The target is Oweho_2768, a UPF0102 family protein from Bacteroidota; the sequence used may be one domain of it.

Target sequence: MADHNELGARGEDEAVNFLIKKGYRIKERNWRFVKAEIDIIAENDEWIVMVEVKTRSNDAFGSPEEFVSKAKQKHLIRAANRYLELFPTNKDTRFDIISIVIEPKFLLEHIPEAFYP

Starting binder, a 121-residue nanobody: QLQLVESGGGLVQAGGSMRLSCAASGTLPIYGMGWHRQAPGKQRELVARIIGGRIKYDDSVKGRFTISRDNTKNTVYLQMNSLKVEDTAVYYCAAYTKYETENEIIIDYYWGQGTQVTVSS

Predicted structure:
């Protein structure tokens, strides 16, 4: 069986593939600032998107609100602000969640605008 | 392409009632519809949804809120009764699309613009 780190890496790869198919360009992966890591930073013509990827062993459809704690949201917002200071843009910023279950059947949920700063 | 147009919302006293509605238009097949809400600094959370006649409510609203759907108009409604200050949030209409093959399921969420519901004590 794949270990926990290996499942997470597979989940991030699948999220990248999904975003590319949706027409996003990948700007960064695993971008770090202080205590926070943004799993994927992507963009299209309208948005800079900060993506949190959650790989789970099993989940029923429709419970995305449990994926990112308030403390983690604060860290992600700080990291996103630092990125935007280094790489200024006129595009709006969006925070998305991609939730992935690999077995027994691959399930991907894309929840755009999952939270706001 | 899928568009959601919400109506309703506003200011209401605690204990009061309010009804939200949302009409979907576009070419994408809709797997389900629902309502989510987001208070400042929180994640968008499920309030209620309908998928294939199956209804789910968040525990915090069960017994007070009622979701219904008019399939002939692709419209979903949320009747909110016995409103509490804790129900204050931006309420988003949601539509869920499903792409399914032998090997994978992709669920994509589409949001309305959101409508503010403010419950004052």
């Amino acid at each position: 069986m794949a270990d926990h780190n290996e499942l997470g890496a597979r989940g991030e790869d699948e999220a990248v593939n999904f975003l590319i198919k949706k027409g996003y360009r990948i700007k960064e992966r695993n971008w770090r600032f202080v205590k926070a890591e943004i799993d994927i930073i992507a963009e299209n013509d309208e948005w800079i998107v900060m993506v949190e990827v959650k790989t789970r062993s099993n989940d029923a459809f429709g419970s995305p609100e449990e994926f990112v704690s308030k403390a983690k949201q604060k860290h992600l917002i700080r990291a996103a602000n630092r990125y935007l200071e280094l790489f200024p843009t006129n595009k709006d910023t969006r925070f998305d969640i991609i939730s992935i279950v690999i077995e027994p059947k691959f399930l991907l949920e894309h929840i755009p605008e999952a939270f706001y700063p | 392409q899928l568009q959601l147009v919400e109506s309703g919302g506003g200011l209401v006293q605690a204990g009061g009632s309010m009804r939200l509605s949302c009409a979907a238009s576009g070419t994408l097949p809709i797997y389900g519809m629902g309502w989510h809400r987001q208070a400042p600094g929180k994640q968008r959370e499920l309030v209620a949804r309908i998928i294939g006649g199956r209804i789910k409510y968040d525990d915090s609203v069960k017994g007070r809120f009622t979701i219904s759907r008019d399939n002939t108009k692709n419209t979903v409604y949320l009747q909110m009764n016995s409103l509490k200050v804790e129900d204050t949030a931006v309420y988003y209409c949601a539509a869920y699309t499903k792409y399914e093959t032998e090997n994978e399921i992709i669920i994509d969420y589409y949001w309305g613009q959101g409508t503010q519901v403010t419950v004052s004590s």

The target site comprises a strand from L107 to I111, its flanking loops, a loop carrying D59 and F61, and helical residues including F18, K22 and P64. The starting binder pairs its CDR3 backbone with that strand. Numbering is sequential along each chain and follows no antibody scheme. All structures and outcomes here are computed, not measured.

## Variant 1: Y109W

Binder Y109, in CDR3, rests against target F61 and I111 and hydrogen-bonds to target E109 and H110. If we introduce Y109W, we see far looser predicted binding, so the starting design remains the incumbent, the best so far. No reliable pose emerges, and contacts cannot explain why tryptophan fares poorly in this background.

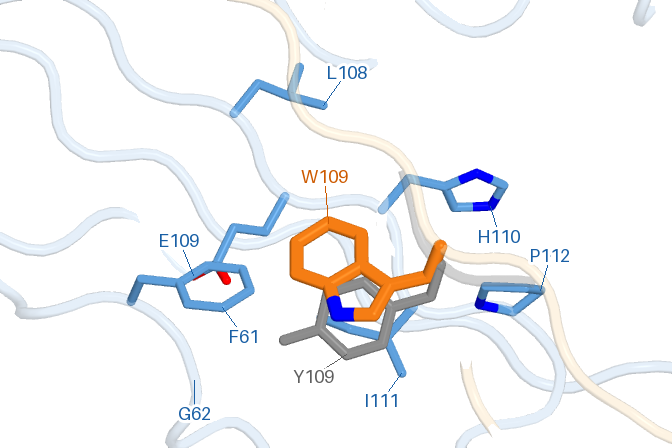
Y109W laid onto the earlier pose near target F61, E109 and I111, with the old side chain gray, the new one orange and target residues blue. Here and below, any dashes link polar atoms that lie close in one sampled model; the text follows the consensus of the predictions, so the two can differ.

## Variant 2: D108E

Binder D108 forms a salt bridge with target K22 and a hydrogen bond with target H110. The prediction is that D108E strengthens binding, and it becomes the incumbent. Glutamate keeps both interactions and also packs against H110. Its extra methylene plausibly adds reach and contact surface without changing the charge.

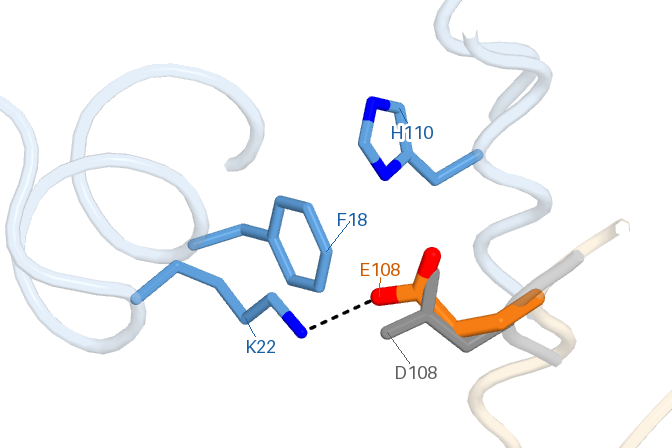
D108E beside target F18, K22 and H110.

## Variant 3: R49F+I106Y+I107E

Binder R49, in CDR2, hydrogen-bonds to the target F61 backbone. In CDR3, I106 touches target F18 and L108, and I107 touches target F61, L107 and E109. The binder bearing these substitutions is predicted to stick far worse than the incumbent. Its placement is uncertain. Repulsion between the new glutamate and target E109 is one possible cause.

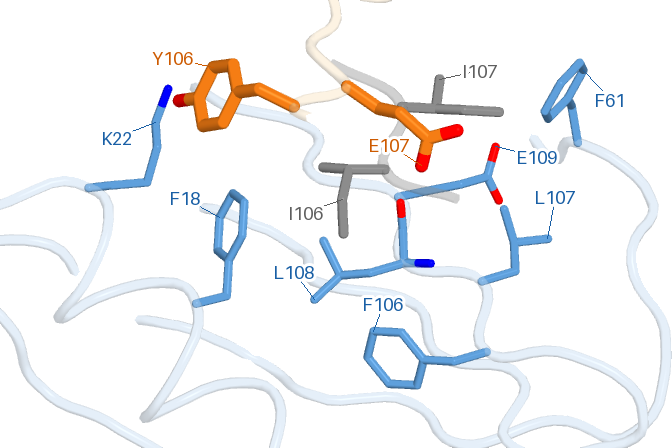
I107E+I106Y laid onto the earlier pose near target F18, F61 and E109.

## Variant 4: I105W+I107Y+E108L

Binder I105 and I107 pair with the target strand, while binder E108 bridges to target K22. This combination likely makes a far looser binder than the incumbent. No dependable complex is modelled. The large rings may crowd the pairing, and leucine cannot form the salt bridge.

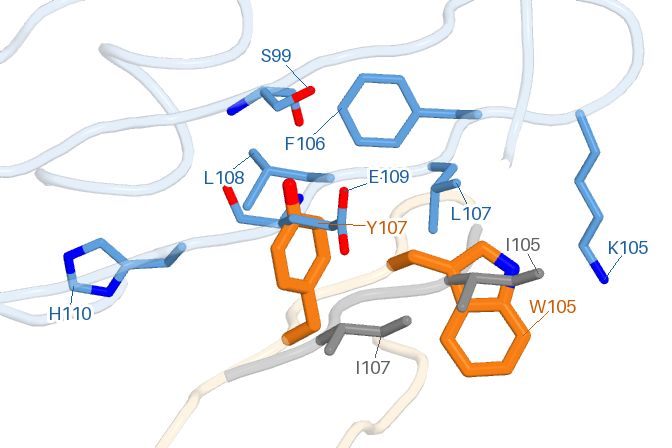
I107Y+I105W laid onto the earlier pose along target K105 to H110.

## Variant 5: N103Y+I107R+Y109W

Binder N103 grazes target K105 and F106, binder I107 lies against target F61, L107 and E109, and binder Y109 contacts target E109, H110 and I111. In the model, these substitutions render the binder stickier, and all three are carried forward.

R107 keeps the strand pairing, forms a salt bridge with target E109 and hydrogen-bonds to the target D59 backbone, despite approaching the positive target R56. W109 spreads over target F61, G62, P64, E109 and I111, while Y103 stays peripheral. Since Y109W alone fares badly, its value seems to depend on its neighbours; arginine may free room on target F61.

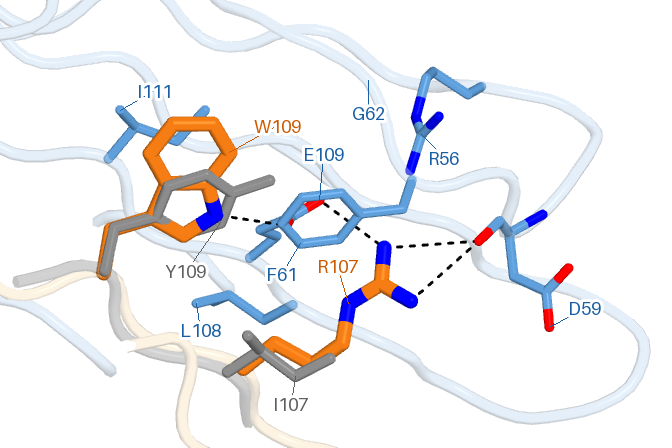
I107R+Y109W among target R56, D59, F61, E109 and I111.

## Variant 6: E100R+E104R+Y110F

In CDR3, E100 forms a salt bridge with target K105, E104 leans on target F106, and Y110 skims target K22. With these substitutions, we see much looser computed binding than the incumbent's. The pose is unresolved. Two charge reversals near target K105 may turn attraction into repulsion.

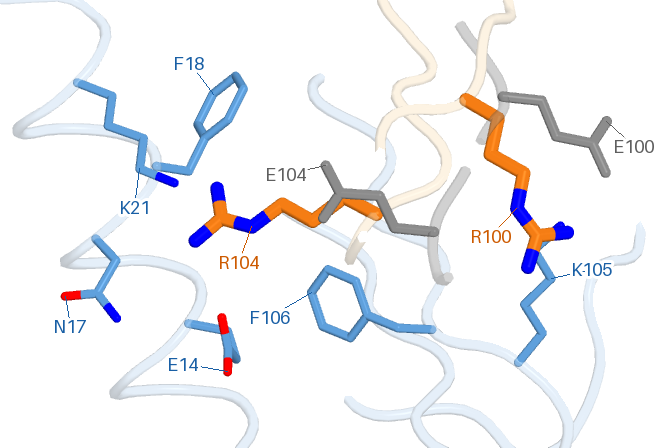
E104R+E100R laid onto the earlier pose near target K21, K105 and F106.

## Variant 7: E100Q+Y103W+Y110E

Binder E100 pairs with target K105, whereas binder Y103 and Y110 make only glancing contact. The substitutions are predicted to weaken binding greatly relative to the incumbent. No trustworthy pose results. Losing the salt bridge may contribute, but that change is not isolated.

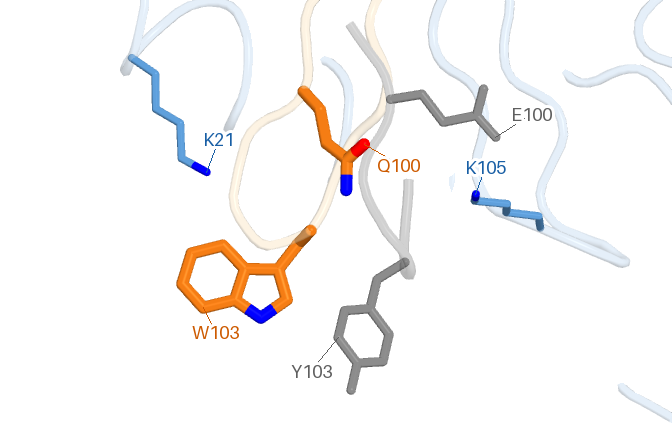
Y103W+E100Q laid onto the earlier pose near target K21 and K105.

## Variant 8: R107M

Binder R107 links target E109 and the target D59 backbone. The binder bearing R107M is expected to stick far worse than the incumbent. The pose shifts, methionine finds no lasting contact, and binder Y96 and W109 leave target F61. Arginine's polar interactions appear to hold this CDR3 in place, which a long neutral side chain does not.

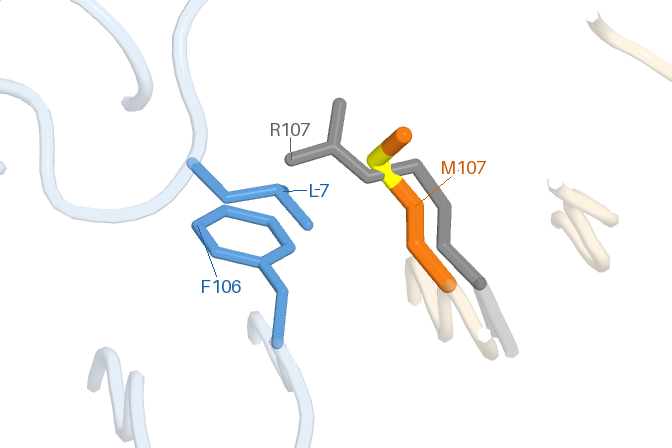
R107M with the old binder laid onto the new pose, near target L7 and F106.

## Variant 9: R49L+Y103F+I105F

Binder R49 contacts target F61, binder Y103 sits at the interface margin, and binder I105 lies against target K105 and L107. Together the substitutions likely make a much looser binder than the incumbent. Without a reliable pose, the cause is unclear, although leucine cannot reproduce the hydrogen bond from R49 to the target backbone.

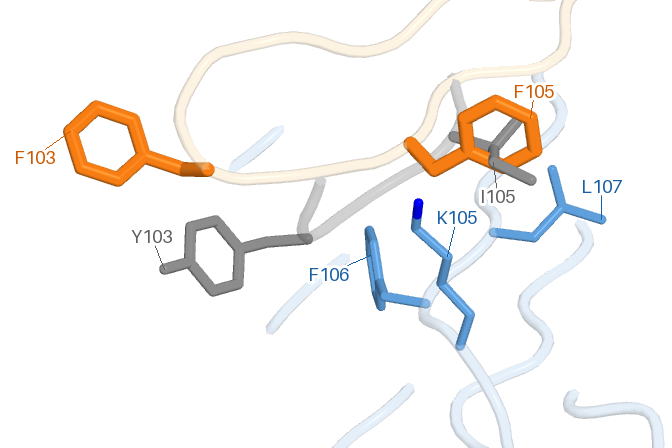
I105F+Y103F beside target K105, F106 and L107.

## Variant 10: E104V+R107I+W109Y

Binder E104 touches target F106, and binder R107 and W109 span the target's strand and F61 loop. Adding E104V while restoring the starting residues at 107 and 109 renders the modelled binder less sticky than the incumbent. V104 still touches F106 and the strand pairing survives. However, I107 lacks the salt bridge and Y109 packs less broadly, which probably accounts for the decline.

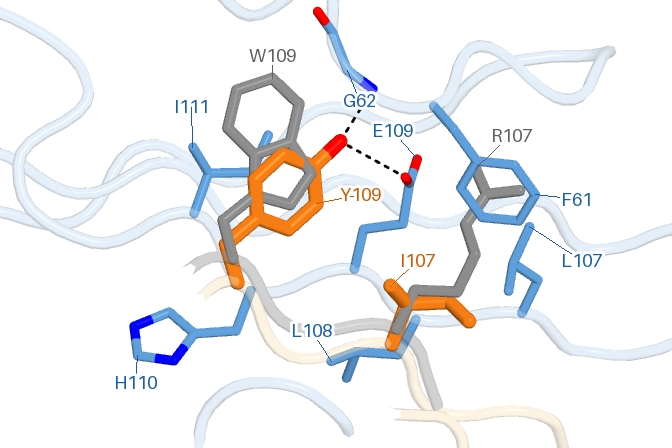
W109Y+R107I beside target F61, G62, E109 and I111.

## Variant 11: Y31E+R49F+E108I

Binder Y31, in CDR1, and R49 both touch target F61, while binder E108 contacts target F18 and K22. If we introduce these substitutions, predicted binding is looser than the incumbent's. F49 still meets F61 but loses the hydrogen bond, E31 disengages, and I108 makes only marginal contact. These losses may outweigh a new salt bridge from binder R107 to target D59.

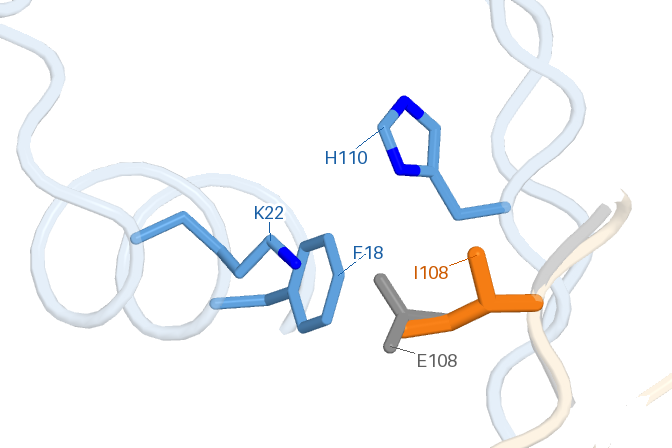
E108I beside target F18, K22 and H110.

## Variant 12: Y31R+Y103N+R107I

Binder Y31 rests on target F61, binder Y103 brushes target K105 and F106, and binder R107 bridges to target E109. The prediction is that this set weakens binding sharply against the incumbent. R31 and N103 scarcely reach the target. I107 loses the salt bridge and settles on target F61, while binder R49 and W109 lose their packing there. This suggests again that W109 depends on R107, though the other substitutions may contribute.

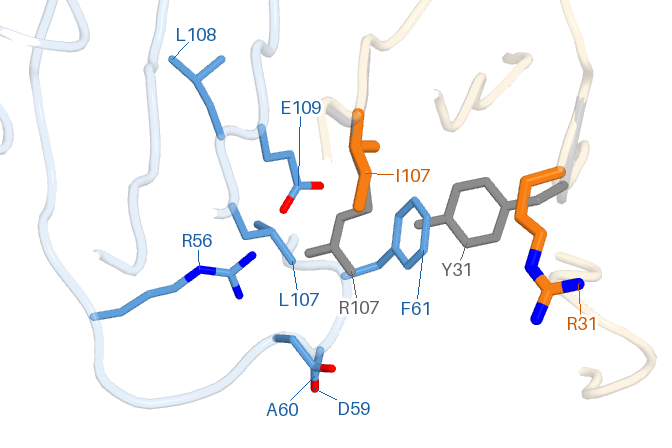
R107I+Y31R near target D59, F61 and E109.

## Variant 13: I51V+G52D+Y99T

Binder I51, in CDR2, touches target F61; its neighbour G52 and CDR3 residue Y99 have no persistent target contact. The binder bearing these substitutions is predicted to stick better than the incumbent and replaces it. V51 still touches F61, D52 and T99 remain unengaged, and binder W109 loses contact with target G62. The contacts do not explain the gain.

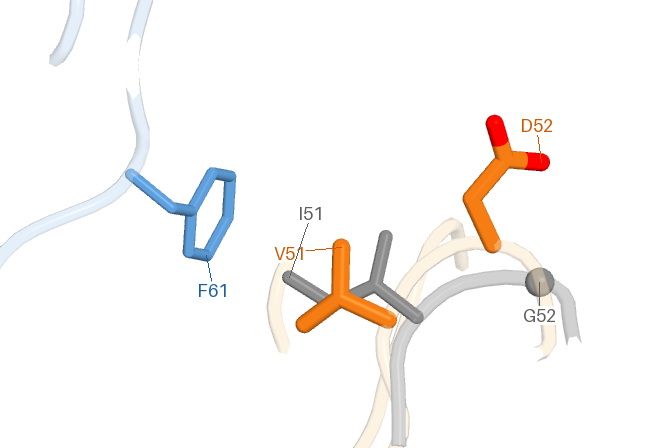
I51V+G52D near target F61.

## Variant 14: W109L

Binder W109 covers target F61, P64 and I111 and hydrogen-bonds to target E109. W109L likely makes a far looser binder than the incumbent. The variant cannot be placed with confidence. Leucine presumably lacks the broad ring and side-chain hydrogen-bond donor that tryptophan and tyrosine both offer.

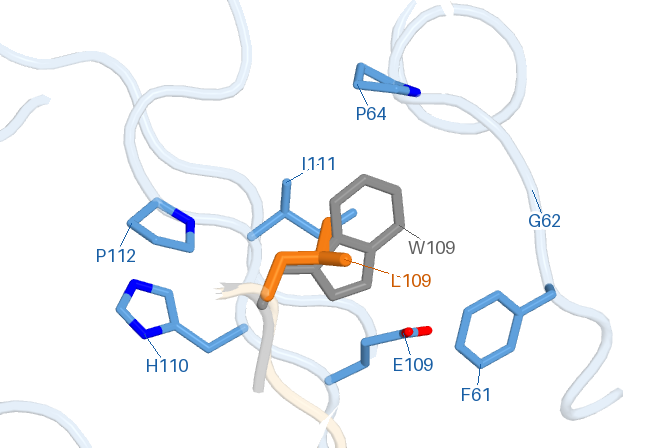
W109L laid onto the earlier pose near target F61, P64, E109 and I111.

## Variant 15: Y31L+T101R+Y110V

Binder Y31 and Y110 lightly brush target F61 and K22, respectively, and the binder T101 backbone hydrogen-bonds to target K105. In the model, the substitutions render the binder much less sticky than the incumbent. R101 keeps the backbone bond, but L31 and V110 hold no contact. Binder Y96 and I106 gain strand contacts, while framework Q43 and R44 lose contacts in the target's E113 to Y116 loop. The binder may sit differently, but the cause is unclear.

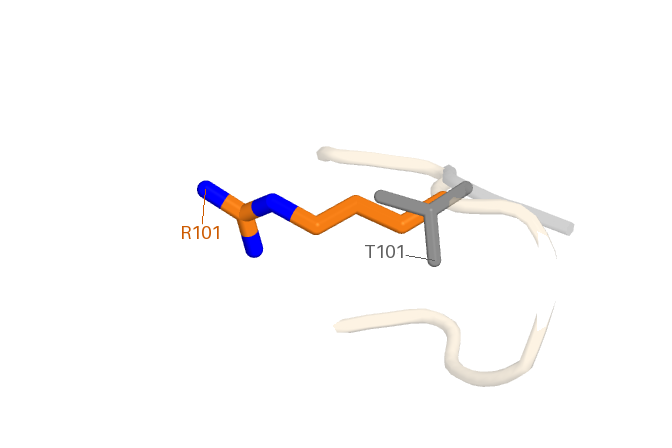
T101R, with no target residue close enough to be drawn.

## Variant 16: R107N

Binder R107 lies along target L107 and bonds to target D59 and E109. If we introduce R107N, we see far looser predicted binding, and the incumbent stands. No credible pose is found. Asparagine is polar, but probably lacks the length and charge to replace arginine.

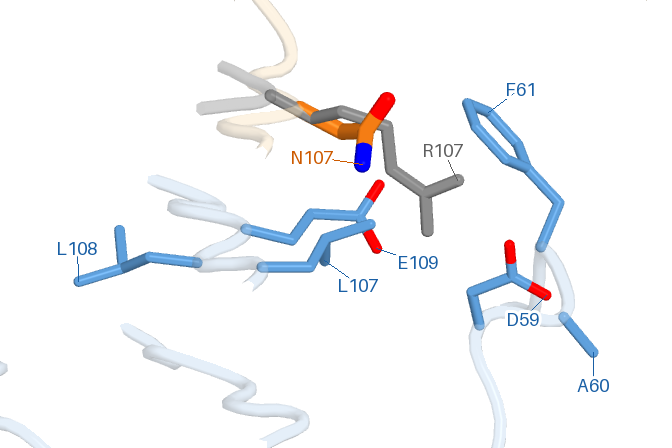
R107N laid onto the earlier pose near target D59, L107 and E109.

## Final design and target preferences

The best design is variant 13, which is predicted to bind far better than the start, with a confidently modelled interface. It carries I51V+G52D+Y99T+N103Y+I107R+D108E+Y109W.

Final sequence: QLQLVESGGGLVQAGGSMRLSCAASGTLPIYGMGWHRQAPGKQRELVARIVDGRIKYDDSVKGRFTISRDNTKNTVYLQMNSLKVEDTAVYYCAAYTKTETEYEIIREWYWGQGTQVTVSS

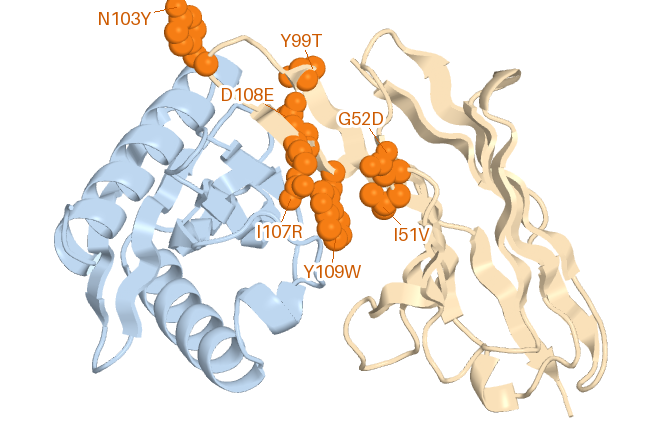
The final complex, with the target pale blue, the binder pale orange and side chains that differ from the start as orange spheres.

The predictions favor a CDR3 whose backbone pairs with the target strand through binder positions 105, 107 and 109. They favor a long, positive arginine at 107 to reach target E109 and D59, and glutamate at 108 facing target K22. At 109 they favor an aromatic hydrogen-bond donor, with tryptophan faring well only alongside R107. Binder R49, V51 and Y96 pack around target F61, and framework Q38, Q43 and R44 meet target Y116.

Substitutions to avoid in this setting are methionine or asparagine at binder 107 and leucine at 109. The predictions also disfavor removing the acids at binder 100 or 108, replacing R49 or Y31, and placing aromatic rings at 105, although that evidence comes only from combined substitutions.